Side-chain recognition between a minibinder and SsgA

The target was the sporulation protein SsgA from Streptomyces.

Target sequence: MTVGGSTSVEGWPQRPGDASAFIGAQTVLTEISGKLHLSRPVDTLLLSTRFNYRSDDPYAVETVFAHGDLSVSWTFARDLLTDGMQERAGDGDVRVWPSTSTSDGARIFIELSPPAGTALVSLPRSSVEEFLNQTTSIVPTGAEHTYLSPTLHELERQVNQLTTHPGSSE

Starting binder sequence: MLFDIDDEERKKWKEKKAKKIQREFVEAIKGGLSSVEEFIKKAYKNFGSFNTKEIIEILEKAIKILKKLL

Predicted structure:
């Protein structure tokens, strides 16, 4: 379990034929001290941000934002964070971009657009970068398909049947 | 606001998004989708409020609809 950008990786080096490989996927769990930006962007609240990446869900980052007793969960693409480290990314309800012009140094901004109105969060760039680096040490970018669940493989098979097999009679 | 979310309003909002994902998946299959994985990768970038289980359930529903129409 991790706090302040520290992480833990579960699992042992030898996965095939190892009993521990059957028990769990590899995970990266990082807690980052972030900011929730209010009406004036310089006005901020401390916002605990917990990222959870699992190798058996290799495209997604589960995120919990918390302040006091309140918390909310969001899930977004690992690639959204990676792309957002370089330039504005996202066309939907989560947008990510970098900035070096803040008084607190380089930060990554995350804009969330639930129906109640947008919310703006920022995290230290170095903390996000460290998290992403640790996730790529478990599942390299581009290798996600080798970690897909059996359910996803079954879905691929069903779609292939729709496009290659004639429908059976009713 | 981040913490001021009406549960019923959030449900309706997610249902609209789920229907959009479903429609896009159906259109991708009709257009010759070569990879469900590539569709899911794009979905995460466009619909970043769904987890993988939710996306898979949406795609399974889309497949059921397509089987009835074909």
């Amino acid at each position: 379990m991790t706090v302040g950008g520290s992480t833990s990786v579960e699992g042992w080096p030898q996965r095939p034929g190892d009993a521990s490989a059957f028990i769990g996927a590899q995970t990266v769990l990082t807690e980052i001290s972030g900011k929730l930006h209010l009406s004036r962007p310089v006005d901020t609240l401390l916002l605990s941000t917990r990222f959870n990446y699992r190798s058996d869900d290799p495209y997604a980052v589960e995120t919990v934002f918390a302040h006091g007793d309140l918390s909310v969960s969001w899930t977004f693409a690992r690639d959204l964070l990676t792309d957002g480290m370089q330039e504005r990314a996202g066309d939907g309800d989560v947008r990510v971009w970098p900035s070096t012009s803040t008084s607190d140094g380089a930060r990554i901004f995350i804009e969330l657009s639930p129906p109640a109105g947008t919310a703006l969060v920022s995290l230290p760039r170095s903390s996000v970068e460290e998290f992403l680096n640790q996730t790529t040490s478990i599942v390299p970018t581009g290798a996600e398909h080798t970690y897909l669940s059996p359910t996803l493989h079954e879905l691929e098979r069903q779609v292939n049947q729709l496009t290659t097999h004639p429908g059976s009679s009713e | 606001m981040l913490f001021d979310i009406d549960d019923e309003e959030r449900k309706k909002w997610k249902e609209k998004k789920a229907k959009k994902i479903q429609r896009e998946f159906v259109e991708a299959i009709k257009g010759g989708l070569s990879s469900v994985e590539e569709f899911i990768k794009k979905a995460y970038k466009n619909f970043g409020s769904f987890n993988t289980k939710e996306i898979i359930e949406i795609l399974e529903k889309a497949i059921k609809i397509l089987k009835k129409l074909l």

All structures and effects on binding described here were computed, not measured.

The first design introduced G48E+F50M into the starting binder, which served as the template. In silico, its affinity was on par with the template's. In a binder loop, E48 rested against target D93 and V94, replacing a backbone hydrogen bond to D93. M50, like the phenylalanine before it, only grazed target T75. Neither mutation was kept.

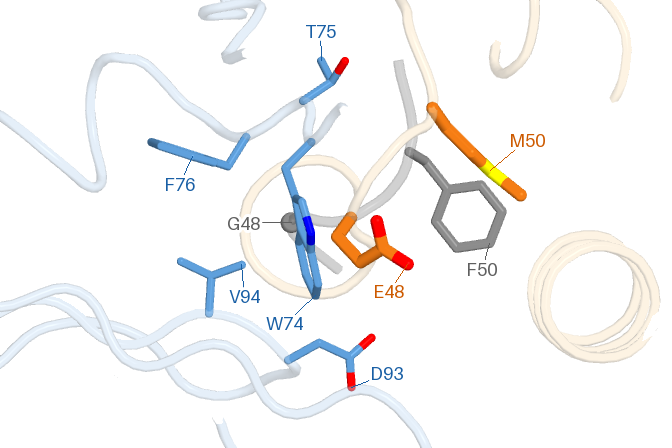
G48E+F50M near target W74, T75, D93 and V94, with old side chains gray, new ones orange and target residues blue. The close-ups each come from a single predicted structure, whose polar contacts are dashed; some don't hold up in repeat predictions, and the text doesn't count them.

For Y44I, in the binder's second helix, the prediction was much better. Isoleucine kept the tyrosine's contacts with target Y59 and A77 and gave up A60. Binder K45 now reached target A77 and L80, and binder E37 reached L152. A compact, branched side chain probably let the helix settle more closely than the ring had allowed. This design became the template.

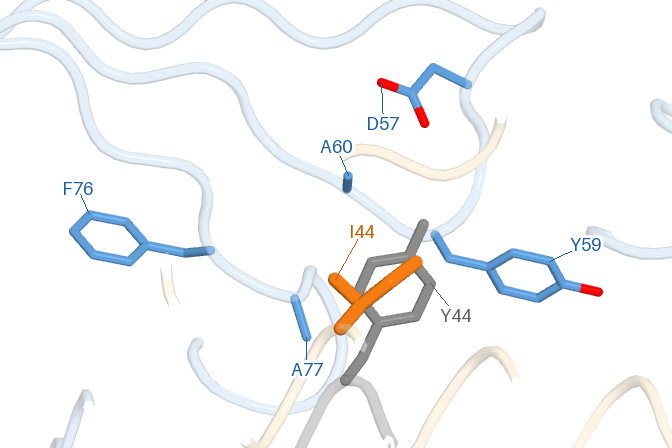
Y44I beside target Y59, A60 and A77.

The L2M+I5M+F47V+N51P design appeared to have far lower predicted affinity than the template. Near the binder's N-terminus, L2 had occupied a hydrophobic patch on the target's strands, and methionine lost L36 and L47 from that patch. M5 and V47 made little contact, P51 moved from target D57 to L152, and the backbone hydrogen bond between binder G48 and target T75 disappeared. No single mutation could be blamed.

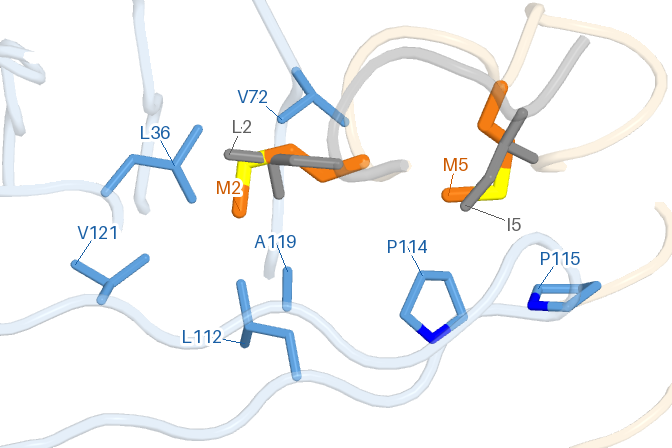
L2M and I5M near target L36, V72, P114, P115 and A119.

With L59M+L66K, in the binder's third helix, computed affinity stayed level. M59 added a contact with target L155, while K66 still lay against L162, presumably through the hydrocarbon part of its side chain. A few contacts from the second helix lapsed, and the template was retained.

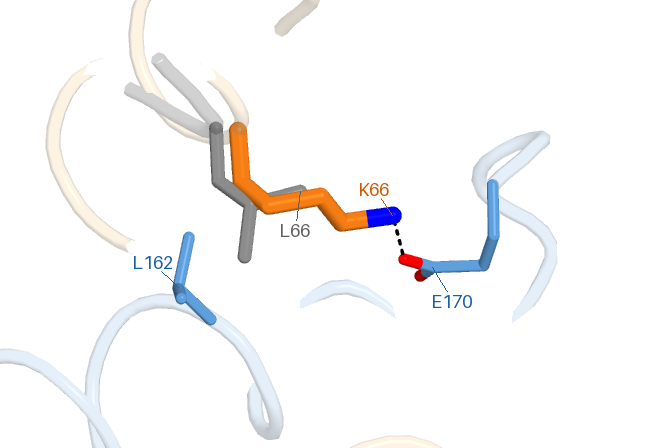
L66K near target L162 and E170.

M1Q+I63P was, in a word, worse in the model. Binder residue 1 only brushed the target loop around A116 in either form. P63 kept contact with target Q158 and L162 and added L155, although binder I56 lost L155. Proline lacks a backbone amide hydrogen and may have distorted the third helix, but it was not tested alone.

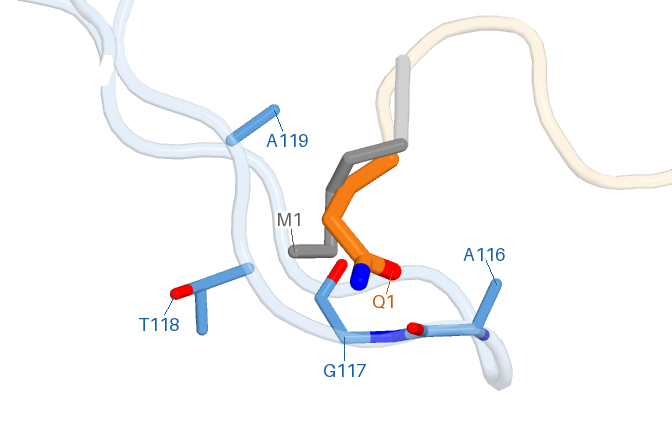
M1Q beside target A116, G117, T118 and A119.

F3L+E9R seemingly left predicted affinity unchanged, and the template stood. Binder F3 had spread across target L47, F65, A66, H67, L70, S71 and V72. Leucine lost L47, F65 and A66, but neighboring binder L2 traded L47 for target W74 and L112, and R9 settled against target P115. These gains may have offset the smaller side chain.

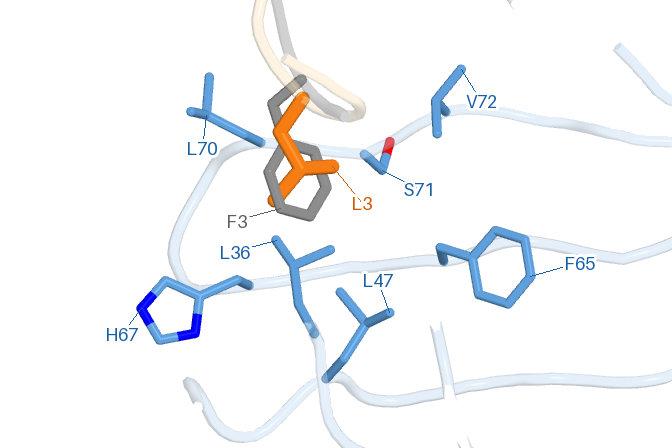
F3L among target L47, F65, H67, L70 and V72.

For F3V+F25G, affinity declined in silico. Binder V3 left the phenylalanine's site and touched only target A119, while L2 lost V72 and A119. In the first helix, glycine removed the contact between binder F25 and target V159. Both mutations stripped away hydrophobic surface, so either could have contributed.

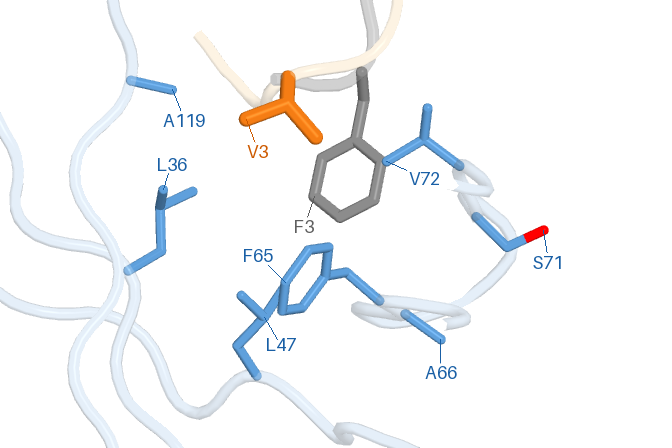
F3V near target L47, F65, V72 and A119.

The computed verdict on W13R+I29L+K45L+F50T was much worse. The model could not place this binder reliably, so its new contacts were unknown. In the template, binder W13 had nestled among target W74, D93, P114 and P115, I29 had touched V159, and K45 had formed a salt bridge with D83. Losing the large ring or the charge pair was a plausible cause.

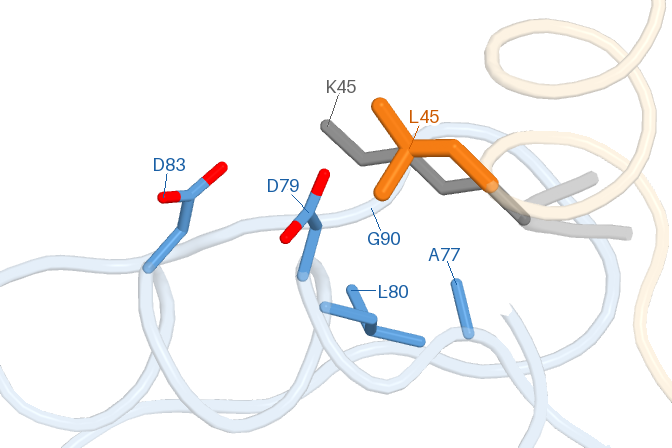
K45L near target A77, D79, L80 and D83.

F3Q+R10T+I44L+G48H seemed to bind far more weakly in the prediction. Polar binder Q3 abandoned the hydrophobic site for target P114 and A116, and T10 lost the arginine's hydrogen bond to the backbone of target S73. L44 kept target Y59 but not A77, while H48 exchanged a backbone bond with T75 for contacts at D93 and V94. Several anchors thus changed together.

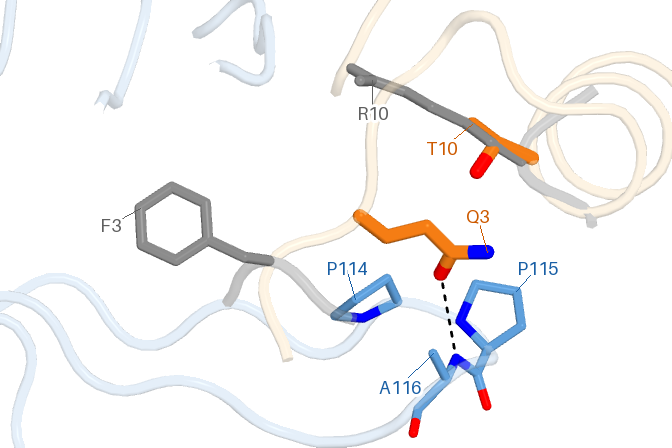
F3Q and R10T near target P114, P115 and A116, with the old binder laid onto the new pose.

S34K gave a modelled affinity comparable to the template's and was not adopted. Neither serine nor lysine in this binder loop made lasting contact with the target, which probably explained the indifference to added charge.

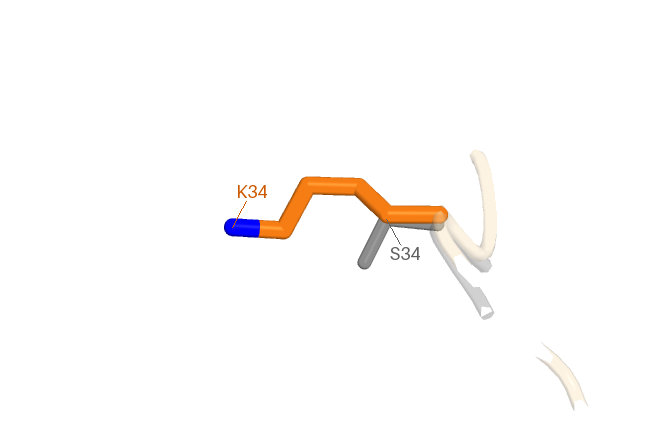
S34K, with no target residue close enough to be drawn.

The prediction for I63W came out worse. In the binder's third helix, tryptophan kept target Q158 and L162, added L155 and V159, and hydrogen-bonded to Q158. Farther away, however, binder I40 shifted from target Y59 to L152, and E37 lost L152. The bulky ring may have displaced the helices, since its richer local contacts did not explain the decline.

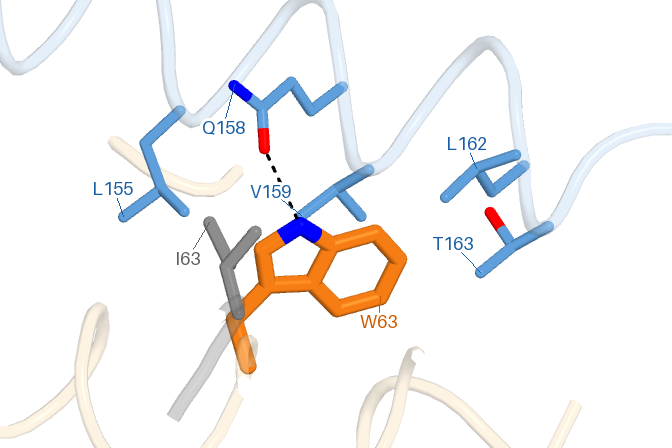
I63W against target L155, Q158, V159 and L162.

F25V+E37L appeared to lower predicted affinity sharply. Binder V25 no longer reached target V159. In the second helix, L37 still touched target Y59 but could not form the glutamate's hydrogen bond to it, and binder I40 and I44 both lost that tyrosine. The helix's hold around Y59 had apparently loosened, though the mutations were not separated.

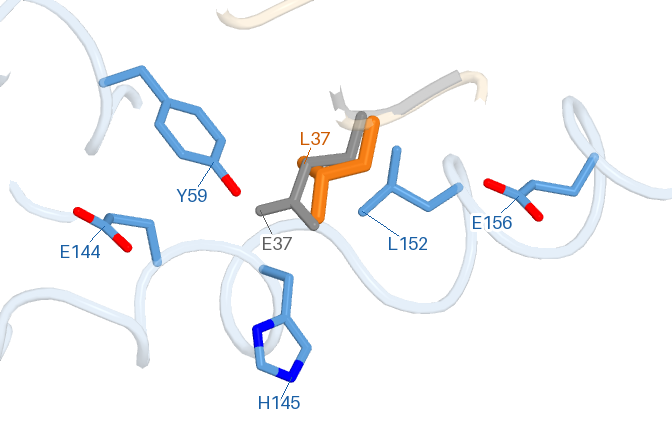
E37L near target Y59, E144, H145 and L152.

With E37Y alone, affinity fell in silico. The binder's glutamate had lain close to the like charge of target E144, and tyrosine replaced this with a hydrogen bond while touching Y59 and H145. Yet the hydrogen bond to Y59 and the contact with L152 were lost, as was the backbone bond from binder V36 to target E156. Those interactions seemed to outweigh relief of the repulsion.

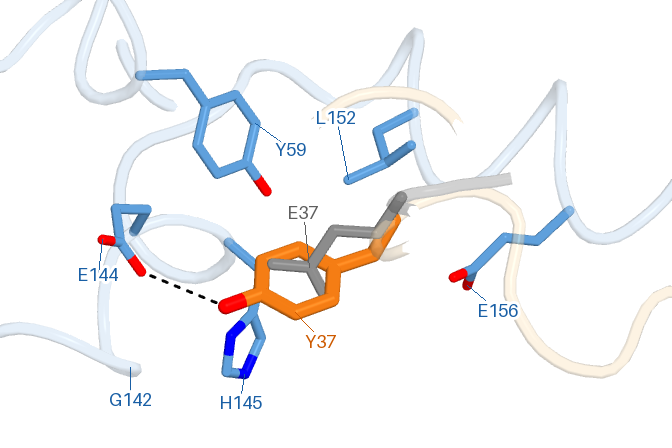
E37Y among target Y59, E144, H145 and L152.

For T52F, the model's answer was worse. At the start of the binder's third helix, threonine had hydrogen-bonded to target D57 through both backbone and side chain. Phenylalanine kept only the backbone bond and extended toward target T151 and L152, while binder I40 lost Y59. The added hydrophobic contact apparently could not replace a hydroxyl facing the aspartate.

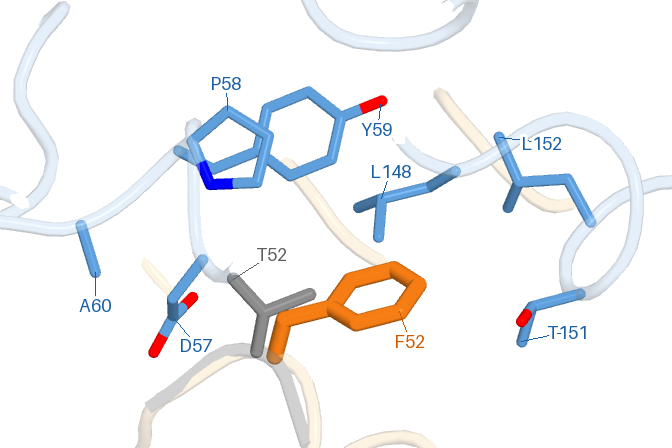
T52F near target D57, Y59, L148, T151 and L152.

M1G+S49N had seemingly higher predicted affinity. Binder S49 had only skimmed target T75, whereas asparagine lay against W74 and hydrogen-bonded to the T75 backbone through both its side chain and its own backbone. Binder G48 switched its backbone bond from T75 to D93. Since G1 made no stable contact, the firmer attachment to the target strand was the likelier cause, although it was not isolated. This design became the template.

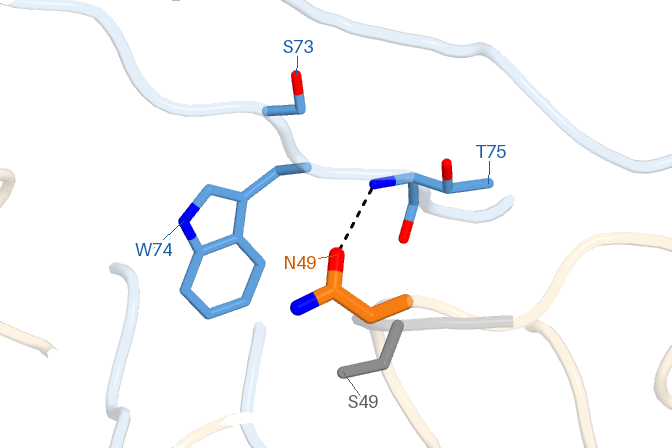
S49N beside target S73, W74 and T75.

E9D+N49F reduced the computed affinity. Binder F49 still touched target W74, but both hydrogen bonds to T75 vanished. D9 lost only a marginal contact near target P115. The result suggested that position 49 contributed more through polar pairing with the strand than through hydrophobic bulk.

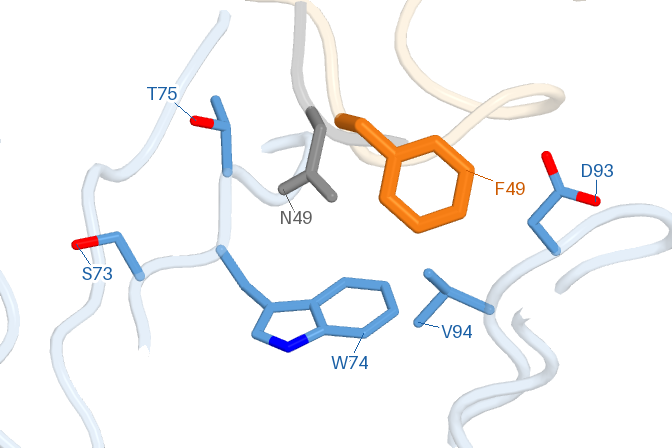
N49F near target W74, T75 and D93.

F3R+R10K+E37L+E60L was, in short, predicted to be much worse. Charged binder R3 left the hydrophobic site for target A116. K10 lost the hydrogen bond to target S73, and L37 lost Y59 altogether. New contacts from binder L60 to target E154 and L155 evidently did not compensate.

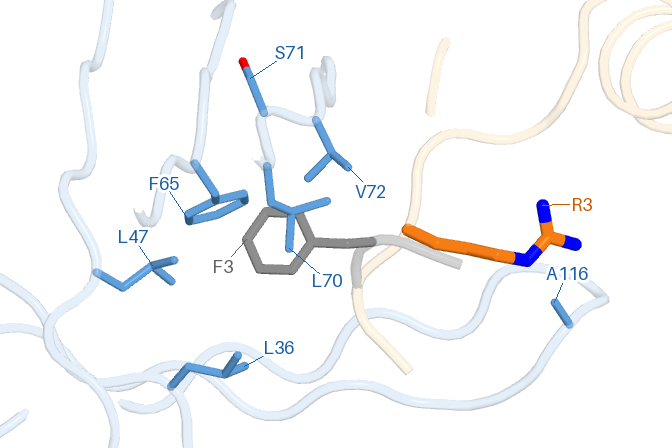
F3R near target L47, F65, V72 and A116.

K41R+G48A+N51S+T52S appeared to raise predicted affinity. Binder R41 kept the lysine's contact with target Y59 and added salt bridges to D79 and E144, an acidic pair suited to its broad guanidinium group. A48 gained contact with target W74 and D93, while S51 remained peripheral. S52 preserved the bonds to target D57 and added one to the Y59 backbone. The credit could not be divided, and all four mutations entered the template.

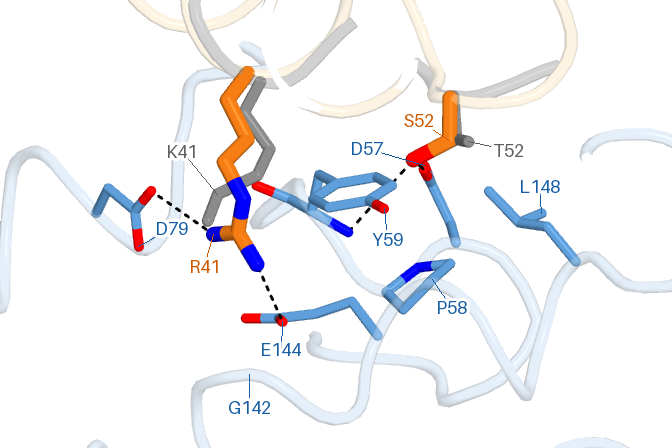
T52S and K41R among target D57, Y59, D79, E144 and L148.

For L2Q+N49T+L59F+K67N, affinity dropped steeply in silico. Binder Q2 turned toward target T118, giving up L36, L47, F65 and V72, and T49 lost the hydrogen bonds to T75. F59 added target V159, while N67 stayed at the margin. Disruption of both the hydrophobic anchor and the strand pairing probably outweighed that gain.

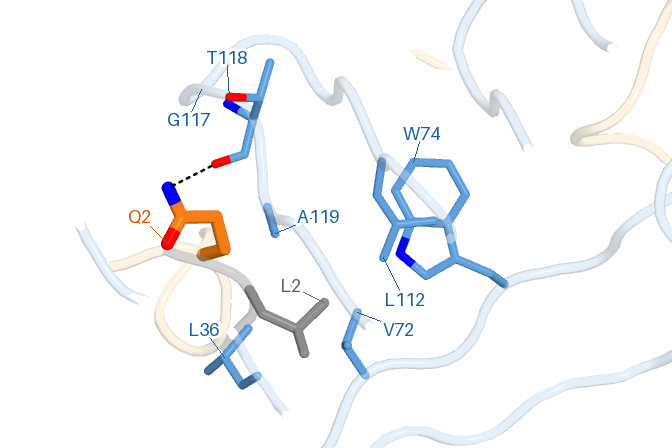
L2Q near target L36, V72, T118 and A119.

The best design overall therefore carried M1G+K41R+Y44I+G48A+S49N+N51S+T52S. Its modelled interface was confident, and it was predicted to bind far better than the starting binder.

Final binder sequence: GLFDIDDEERKKWKEKKAKKIQREFVEAIKGGLSSVEEFIRKAIKNFANFSSKEIIEILEKAIKILKKLL

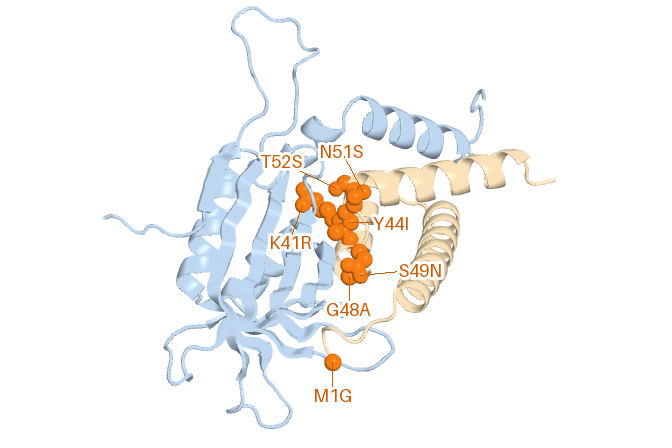
The final complex, with the target pale blue, the binder pale orange and side chains that differ from the start as orange spheres.

The predictions favored hydrophobic anchors at binder positions 2 and 3, against target L36, L47, F65 and V72: leucine at 2, and phenylalanine or possibly leucine at 3. Designs with polar residues there, or valine at 3, fared worse, though each carried other mutations. The best design also retained W13 near target W74 and P115, R10 at the S73 backbone, and nonpolar F25, I29, V36, L59 and I63 along the target helix from L152 to L162.

Around target Y59, the predictions favored compact isoleucine at binder position 44, the clearest single gain, and hydrogen-bonding glutamate at 37. The best design set R41 and K45 against the target's acidic D79, E144 and D83. Small A48 and polar N49 suited target W74 and T75, and a small hydroxyl side chain at 52 suited D57. The predictions disfavored aromatic replacements at binder positions 37, 49, 52 and 63, and probably proline at 63. Added contact surface was a poor trade when it cost a well-placed hydrogen bond.